Interviewer: This site on the toxin CcdB from Methylococcus mixes hydrophobic side chains with polar groups and charges. How does a binder cover the greasy parts while giving the rest suitable partners?

The target sequence is: MAQFDVYPNPHAGQKHIIPFLLDVQSDLLGALNTTVVVPFYDPAAVSISPIRGLMPVFEVQGQSYVMVSTELAGVPRKRLPPGVANLGVHRSIIMAALDIILTGF

The starting minibinder, 64 residues long, is: MSIDEFLEKFNFSKKDKKEIKKVYKEGKKQFKKDGDKDLFREAKLLMLNYALANGLSFKEIIFS

This is the structural model for those sequences.
């Protein structure tokens, strides 16, 4: 389990609209039971108006998805299936989007 | 909401309070010194992890 791993969404009812989850939690404090994920929305399945910088678009397995940074969720790590990608090469873009929503904190 | 108010509100363990508070203070100091947000962001994400695990919505966390 590594920061910026992309997981298939284990929630069958959501998977049509939110196929993947991005793990944004650092490994800094070791073995936490939960992690913080950001949903990746399928723009073909739902109308989304991406806000520049806040909702970047990434390619996973040859298709593009919208990172909806405002919908952070806590997920038990044991519920996550094996990851299918790691977006660590896009760290700066991901972190810039998160910083927008974390400034009031 | 200040970090002290946050840590009081959500029943963190003594160990977790100490670790979160340390990382938050170091991260804030580093950010003020040279603009590097990495440690500060990591503390905020850790705080979010615990709050979300306790059933709070993201909006309640960031606007408090």
């Amino acid at each position: 389990m590594a920061q910026f791993d992309v997981y298939p969404n284990p929630h069958a009812g959501q998977k049509h609209i939110i196929p993947f989850l991005l793990d944004v939690q650092s490994d800094l404090l070791g073995a936490l039971n939960t992690t913080v994920v950001v949903p990746f929305y399928d723009p073909a399945a739902v109308s989304i108006s991406p806000i520049r910088g806040l909702m970047p678009v990434f390619e996973v397995q040859g298709q593009s998805y919208v990172m909806v940074s405002t919908e952070l969720a806590g997920v038990p790590r044991k519920r996550l299936p094996p990851g299918v990608a790691n977006l660590g090469v896009h760290r700066s873009i991901i972190m810039a989007a998160l910083d927008i929503i974390l400034t009031g904190f | 909401m200040s970090i002290d108010e946050f840590l009081e509100k959500f029943n963190f363990s003594k160990k977790d309070k100490k670790e979160i508070k340390k990382v938050y203070k170091e991260g804030k100091k580093q950010f003020k010194k040279d603009g590097d947000k990495d440690l500060f962001r990591e503390a905020k994400l850790l705080m979010l992890n615990y709050a979300l695990a306790n059933g709070l919505s993201f909006k309640e966390i960031i606007f408090s």

Designer: Mostly with its third helix, which runs from the target's charged Arg91 and Asp99 to the strand residues Thr34, Val36, Ala73 and Gly74. Helix 4 meets target Leu72, Ile101 and the terminal Phe105, while helix 2 reaches target Leu28 and Leu29. All structures and binding outcomes here are computed, not measured.

Interviewer: What do the binder changes Asp38Glu and Ile61Val do in the first trial?

Designer: They come out behind in the prediction. Asp38, in helix 3, forms a salt bridge with target Arg91, and Ile61, in helix 4, rests against target Phe105. The variant cannot be placed reliably, and neither the longer acid nor the smaller hydrophobe can be singled out.

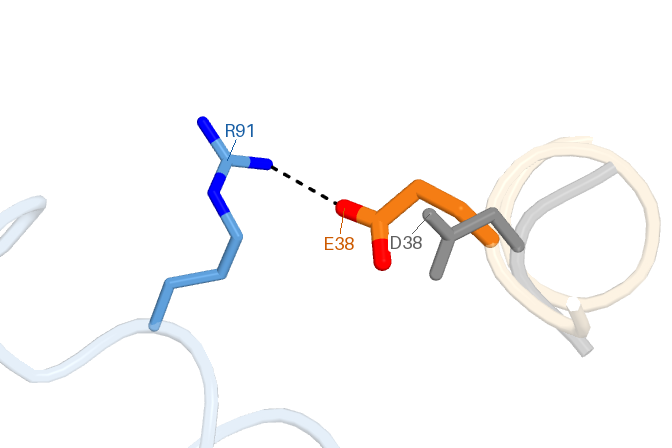
Asp38Glu beside target Arg91, with the old side chain gray, the new one orange and the target's residues blue. Only one of the repeated predictions is pictured each time, with dashes for its possible hydrogen bonds; the discussion ignores those that don't recur across predictions.

Interviewer: What about Phe40Thr, Arg41Tyr and Leu52Phe, all in helix 3?

Designer: Predicted binding is reduced. Originally Phe40 grazes target Phe105, Arg41 lies against target Met95 and pairs with target Asp99, and Leu52 covers target Val36, Ala73 and Gly74. No dependable pose emerges, but tyrosine cannot keep that salt bridge, which may contribute.

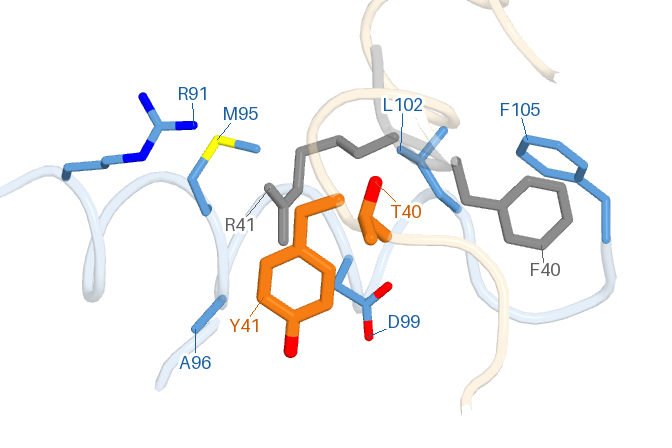
Arg41Tyr and Phe40Thr with target Met95, Asp99 and Phe105.

Interviewer: And Asp38Phe with Glu42Val?

Designer: That ranks worse. Glu42, in helix 3, hydrogen-bonds to target Gln3 and Ser26, and Asp38 offsets target Arg91. Hydrophobic replacements would presumably leave those polar groups unpartnered, though the new arrangement is uncertain.

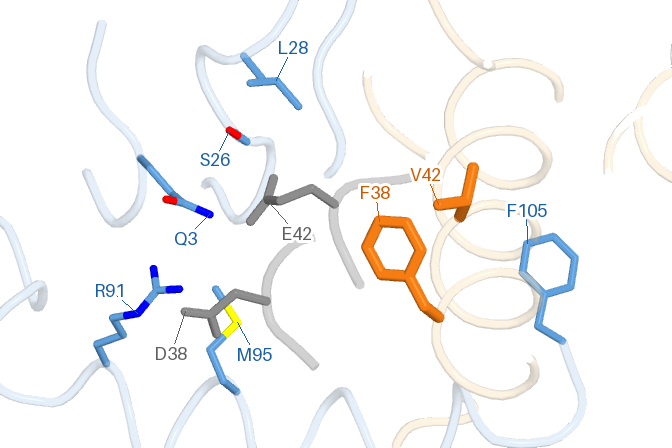
Glu42Val and Asp38Phe, laid onto the earlier pose, with target Gln3, Ser26 and Arg91.

Interviewer: How do Leu45Glu, Asn49Asp, Leu52Arg and Ala53Gly fare?

Designer: The calculation disfavors them and finds no convincing fit. Leu45 touches target Val24, Asn49 hydrogen-bonds to target Gln25 and Thr34, and Ala53 sits against that threonine. Burying new charges along this face of helix 3 is probably costly, and glycine may also loosen the helix.

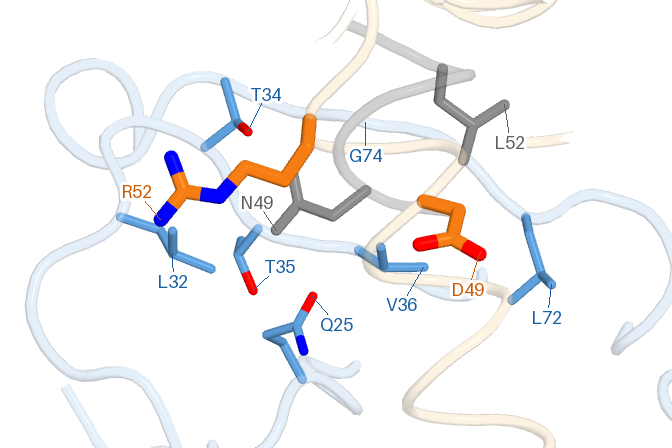
Leu52Arg and Asn49Asp, overlaid on the earlier pose, with target Gln25, Thr34 and Val36.

Interviewer: What happens with Leu48Gln and Leu52Ala?

Designer: The variant ranks worse. Leu48 meets target Phe105, and Leu52 covers the strand patch around target Val36. A polar amide and a lone methyl likely offer too little hydrophobic surface, although there is no trustworthy pose to confirm it.

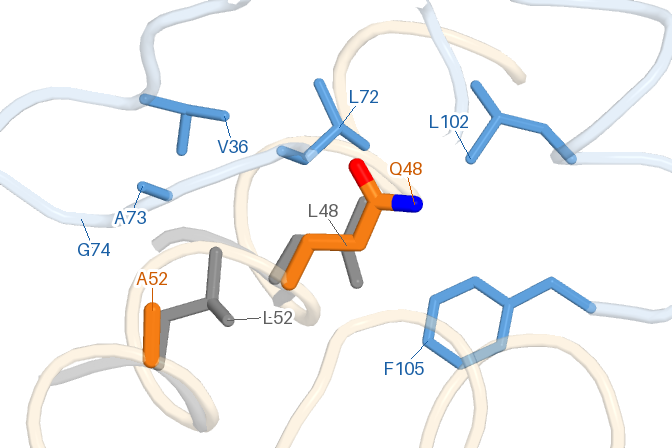
Leu52Ala and Leu48Gln, placed on the earlier pose, with target Val36, Leu102 and Phe105.

Interviewer: And Lys44Arg with Leu52Ile?

Designer: They also come out behind in the prediction. Lys44, in helix 3, lies along target Leu102 and Phe105 and hydrogen-bonds to their backbone. Both changes keep the chemical class but alter shape, with a broader charged tip at 44 and earlier branching at 52. Shape may therefore matter, but the new contacts are unresolved.

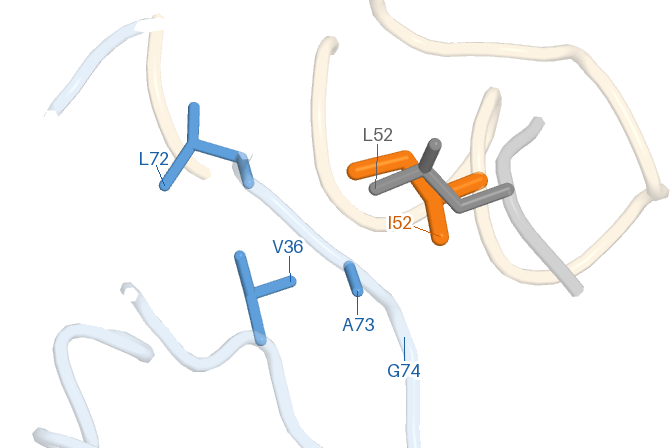
Leu52Ile with target Val36, Leu72, Ala73 and Gly74.

Interviewer: How does the trial with Leu39Tyr, Arg41His and Leu52Met turn out?

Designer: It is disfavored by the calculation, so the start remains the working design. Leu39, in helix 3, has no consistent target contact. Histidine is shorter than arginine and mostly uncharged, so it probably gives up the pairing with target Asp99, while methionine brings a more flexible chain to the strand patch. With the variant's placement in doubt, these are only possibilities.

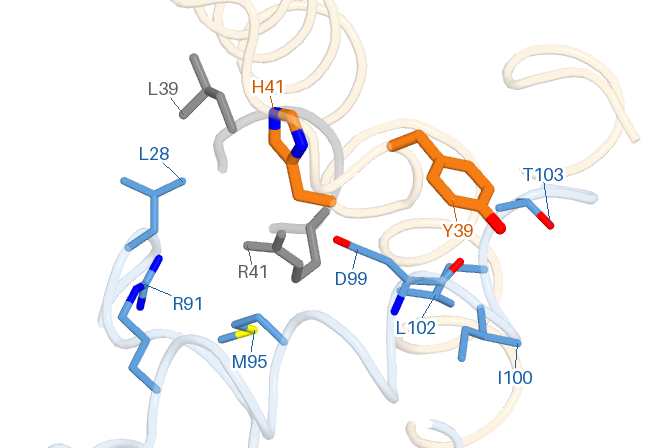
Arg41His and Leu39Tyr, superimposed on the earlier pose, with target Arg91, Met95 and Asp99.

Interviewer: What about Lys29Arg with Leu52Phe?

Designer: Predicted binding is improved, and this replaces the start as the working design. Phe52 keeps leucine's contacts and adds target Leu72, while binder position 29, in helix 2, has no stable contact either way. Elsewhere, Asn49 gains a contact with target Leu32, and binder Glu42 loses a hydrogen bond to target Ser26. The ring plausibly covers the strands more fully, though it is not tested alone. If so, its earlier setback reflects the changes accompanying it.

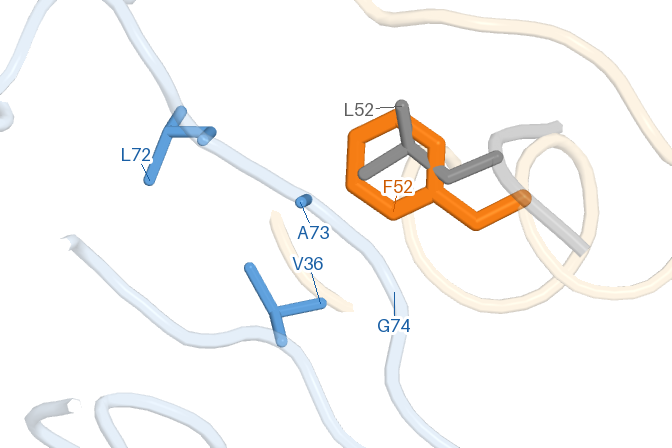
Leu52Phe with target Val36, Leu72, Ala73 and Gly74.

Interviewer: What do Glu19Met, Ile20Leu and Tyr50Phe do?

Designer: They rank better, and all three are carried forward. In helix 2, Glu19 only brushes target Leu29, whereas Met19 settles against it, and an uncharged chain is a more natural neighbor for leucine. Position 20 makes no lasting contact before or after. In helix 3, Phe50 gives up tyrosine's contact with target Leu32, and Asn49 loses it too. Meanwhile binder Phe6 and Met47 gain contacts with target Phe105, and Glu42 recovers its hydrogen bond to target Ser26. The benefit could come from Met19, these wider adjustments, or both.

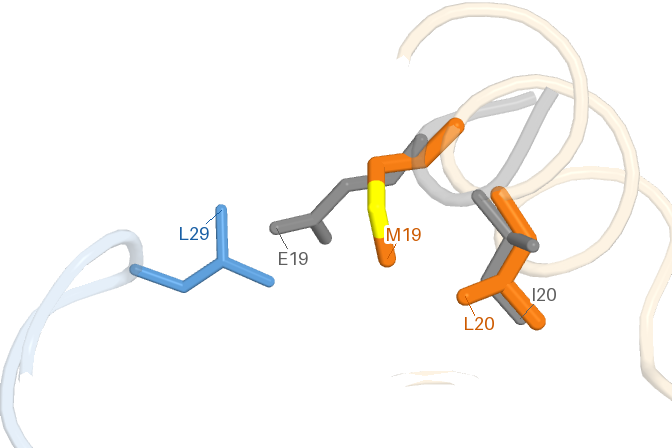
Glu19Met and Ile20Leu with target Leu29.

Interviewer: And Met47Lys with Phe58Leu?

Designer: Predicted binding is reduced. Phe58, in helix 4, sits against target Thr70, Leu72 and Ile101, but the smaller leucine only skims Thr70 and Ile101. Lys47, in helix 3, loses methionine's contact with target Phe105. The salt bridge from Asp38 to target Arg91 also disappears. New contacts from binder Lys37 and Glu42 apparently do not make up for these losses.

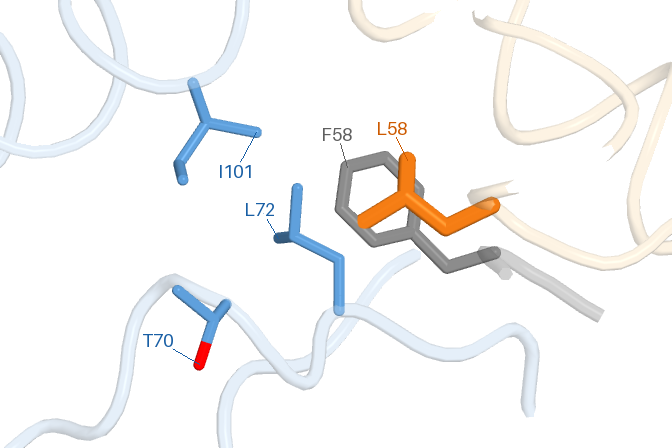
Phe58Leu with target Thr70, Leu72 and Ile101.

Interviewer: What if Asp38Glu accompanies Met47Lys and Phe58Leu?

Designer: Predicted binding is essentially unchanged from the working design, which stays in place. Glu38 pairs with target Arg91, Lys47 reaches target Phe105, and Leu58 keeps the ring's partners. Binder Lys37 also gains a salt bridge with target Asp99. Since only Asp38Glu separates this variant from the previous one, the longer acid appears to help in this setting, perhaps by reaching the arginine more easily. It brought no net gain beside Ile61Val, so either that change outweighed it or its value depends on context.

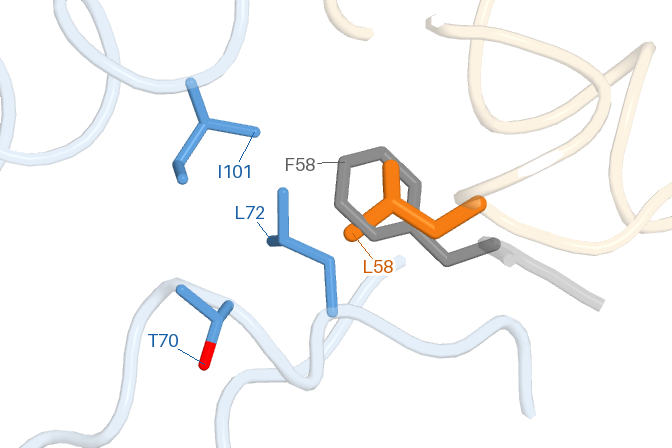
Phe58Leu in this variant, beside target Thr70, Leu72 and Ile101.

Interviewer: How do Asp38Glu, Met47Lys, Ile62Met and Phe63Ser fare together?

Designer: They come out ahead in the prediction and all enter the working design. Glu38 keeps the salt bridge with target Arg91, and Lys47 lies against target Phe105, presumably through the hydrocarbon part of its chain. In helix 4, Met62 now reaches that same phenylalanine, where isoleucine had no stable contact, while position 63 stays out of the interface. Binder Tyr24 gains a hydrogen bond to the backbone of target Phe105 as Lys44 loses its own, and Lys37 pairs with target Asp99. Binder Phe6 and Leu45 each lose a contact. Adding Met62 while retaining Phe58 may explain the gain, but no single change can take the credit.

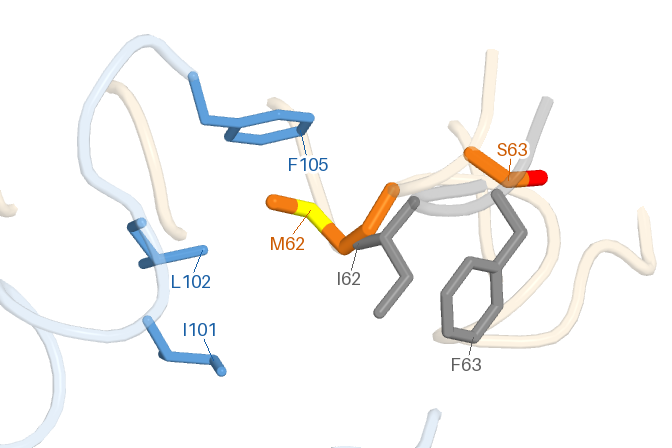
Ile62Met and Phe63Ser with target Ile101, Leu102 and Phe105.

Interviewer: What happens with Tyr24Phe, Glu42Gln and Phe58Leu?

Designer: The variant ranks far worse. Without its hydroxyl, position 24 in helix 2 loses both the hydrogen bond and the packing with target Phe105. Gln42 still bonds to target Ser26, but lacks glutamate's links to target Gln3, Leu28 and Arg91. Leu58 retains only target Leu72, where the ring also touched Thr70, Ile101 and Leu102. Each change looks conservative, yet together they seem to loosen separate parts of the interface at once.

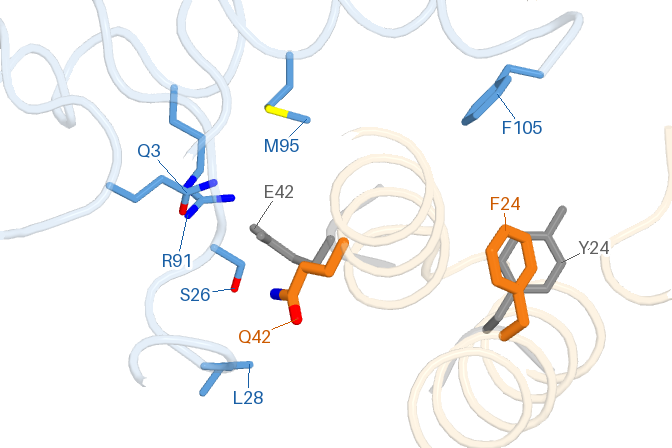
Glu42Gln and Tyr24Phe with target Gln3, Ser26, Arg91 and Phe105.

Interviewer: And Arg41Pro, Lys44Arg, Leu46Phe and Phe58Tyr?

Designer: Predicted binding is sharply reduced, and no reliable complex emerges. Proline removes the charge that Arg41 offers target Asp99 and may distort helix 3, since it cannot donate a backbone hydrogen bond. Leu46, on the same helix, fits against the target loop at Ser26, Leu28 and Leu29, where a ring might be too bulky. The changes at 44 and 58 could add to the cost.

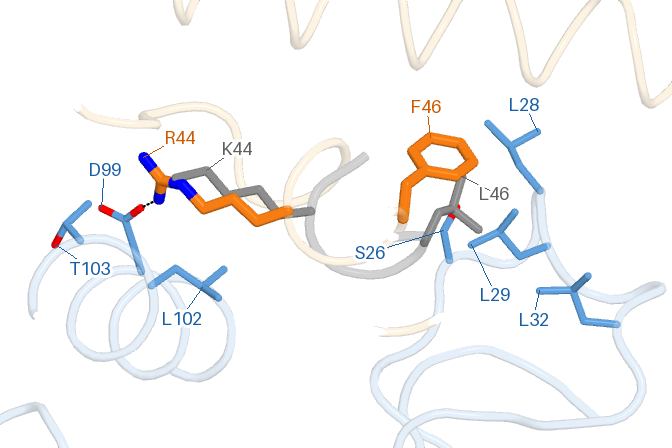
Leu46Phe and Lys44Arg with target Ser26, Leu28, Leu29 and Leu102.

Interviewer: What about Leu46Ile, Leu48Lys, Phe52Tyr and Phe58Tyr?

Designer: The calculation strongly disfavors them. Leu48 nestles against target Leu102 and Phe105, an awkward place for a charge. The tyrosines add hydroxyls to rings that both touch target Leu72, and burying a hydroxyl without a partner is generally costly. This reasoning rests on the old contacts, because the new ones cannot be assigned.

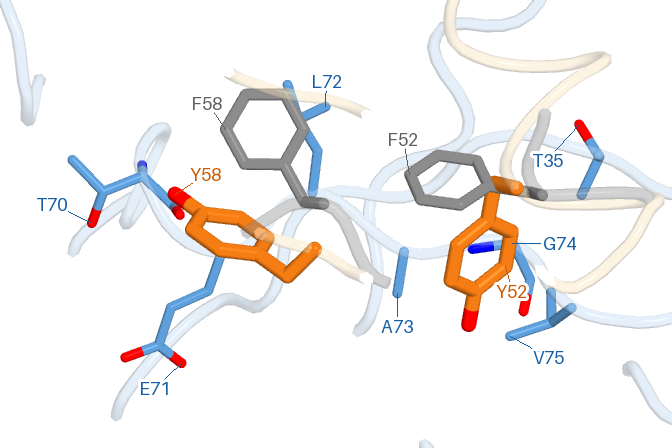
Phe58Tyr and Phe52Tyr, laid onto the earlier pose, with target Thr70, Leu72, Ala73 and Gly74.

Interviewer: How do Glu38Met, Glu42Leu and Phe58Met turn out?

Designer: They come out far behind in the prediction. Both glutamates pair with target Arg91, so replacing them removes its acidic partners, along with the side-chain hydrogen bonds to target Gln3 and Ser26. Methionine at 58 also lacks the ring's broad face. The pose is uncertain, but the result echoes the earlier hydrophobic changes at 38 and 42.

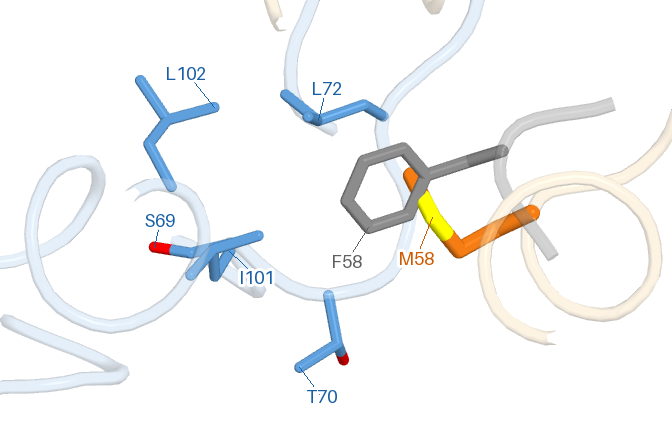
Phe58Met with target Thr70, Leu72, Ile101 and Leu102.

Interviewer: And Ala53Ser with Phe58Leu?

Designer: That pair ranks much worse. Ser53 gains a hydrogen bond to target Thr34, which alanine only grazes. However, Leu58 loses target Thr70 and Leu102, and target Phe105 loses its hydrogen bond from binder Tyr24 and its contact with Lys47. A new hydrogen bond largely replaces one to water, so it may be poor compensation for lost packing.

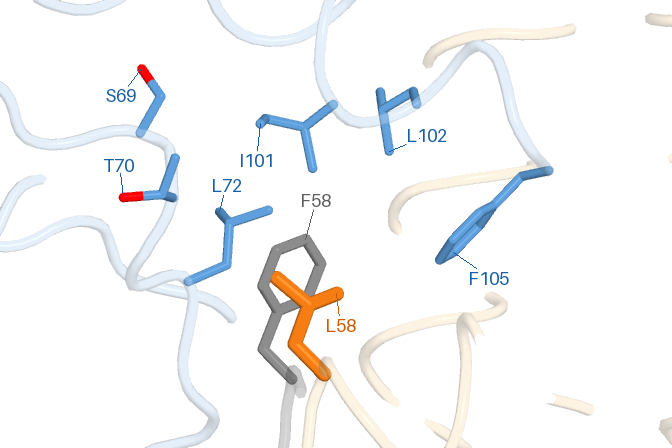
Phe58Leu with target Thr70, Leu72, Ile101, Leu102 and Phe105.

Interviewer: What do Leu46Glu, Phe52Trp and Phe58Trp do?

Designer: Predicted binding is greatly reduced. Glutamate would put a charge beside target Leu28 and Leu29, and two tryptophans may crowd the surface around target Leu72 that the phenylalanines share. Without a credible pose, neither explanation can be confirmed.

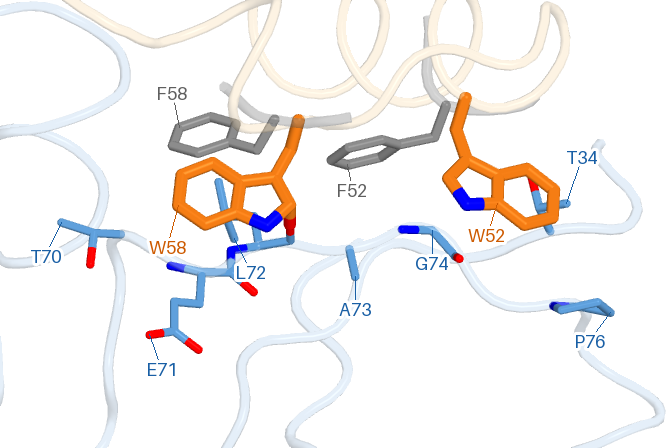
Phe52Trp and Phe58Trp with target Thr70, Leu72, Ala73 and Gly74.

Interviewer: Which design ranks best overall?

Designer: The one carrying Glu19Met, Ile20Leu, Lys29Arg, Asp38Glu, Met47Lys, Tyr50Phe, Leu52Phe, Ile62Met and Phe63Ser. It ranks far better than the start, and its interface is predicted with confidence.

Its sequence is: MSIDEFLEKFNFSKKDKKMLKKVYKEGKRQFKKDGDKELFREAKLLKLNFAFANGLSFKEIMSS

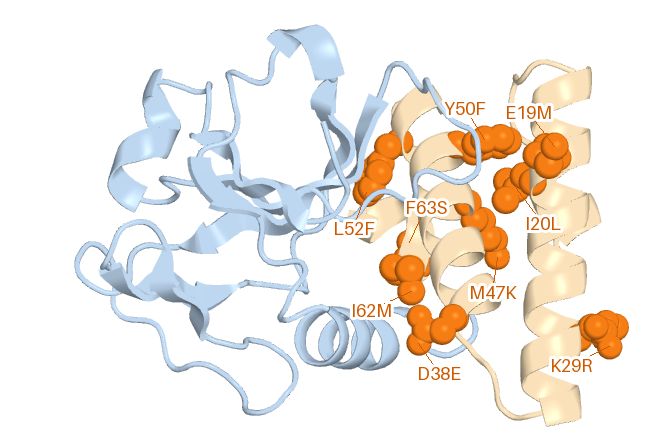
The whole final complex, with the target pale blue, the binder pale orange and the side chains that differ from the start as orange spheres.

Interviewer: So what does this target want from a binder?

Designer: The predictions favor phenylalanine at binder positions 52 and 58, one covering the target strands around Val36 and Leu72, the other spanning target Leu72, Ile101 and Leu102. They favor surrounding target Phe105 with hydrophobic Leu48, Ile61 and Met62, the long chains of Lys44 and Lys47, and the hydrogen-bonding Tyr24. Nonpolar Met19, Leu46 and Phe50 cover target Leu29, and Leu45 meets target Val24 and Met95.

For the polar parts, the favored design offers acids at 38 and 42 to target Arg91, bases at 37 and 41 to target Asp99, and the neutral amide of Asn49 to the backbone of target Thr34.

The calculation disfavors variants that make 38 and 42 hydrophobic, put charges at 45, 46, 48, 49 or 52, or introduce proline or glycine into helix 3, and no variant replacing Phe58 comes out ahead. Because the changes come in groups, the overall pattern is better supported than any single rule.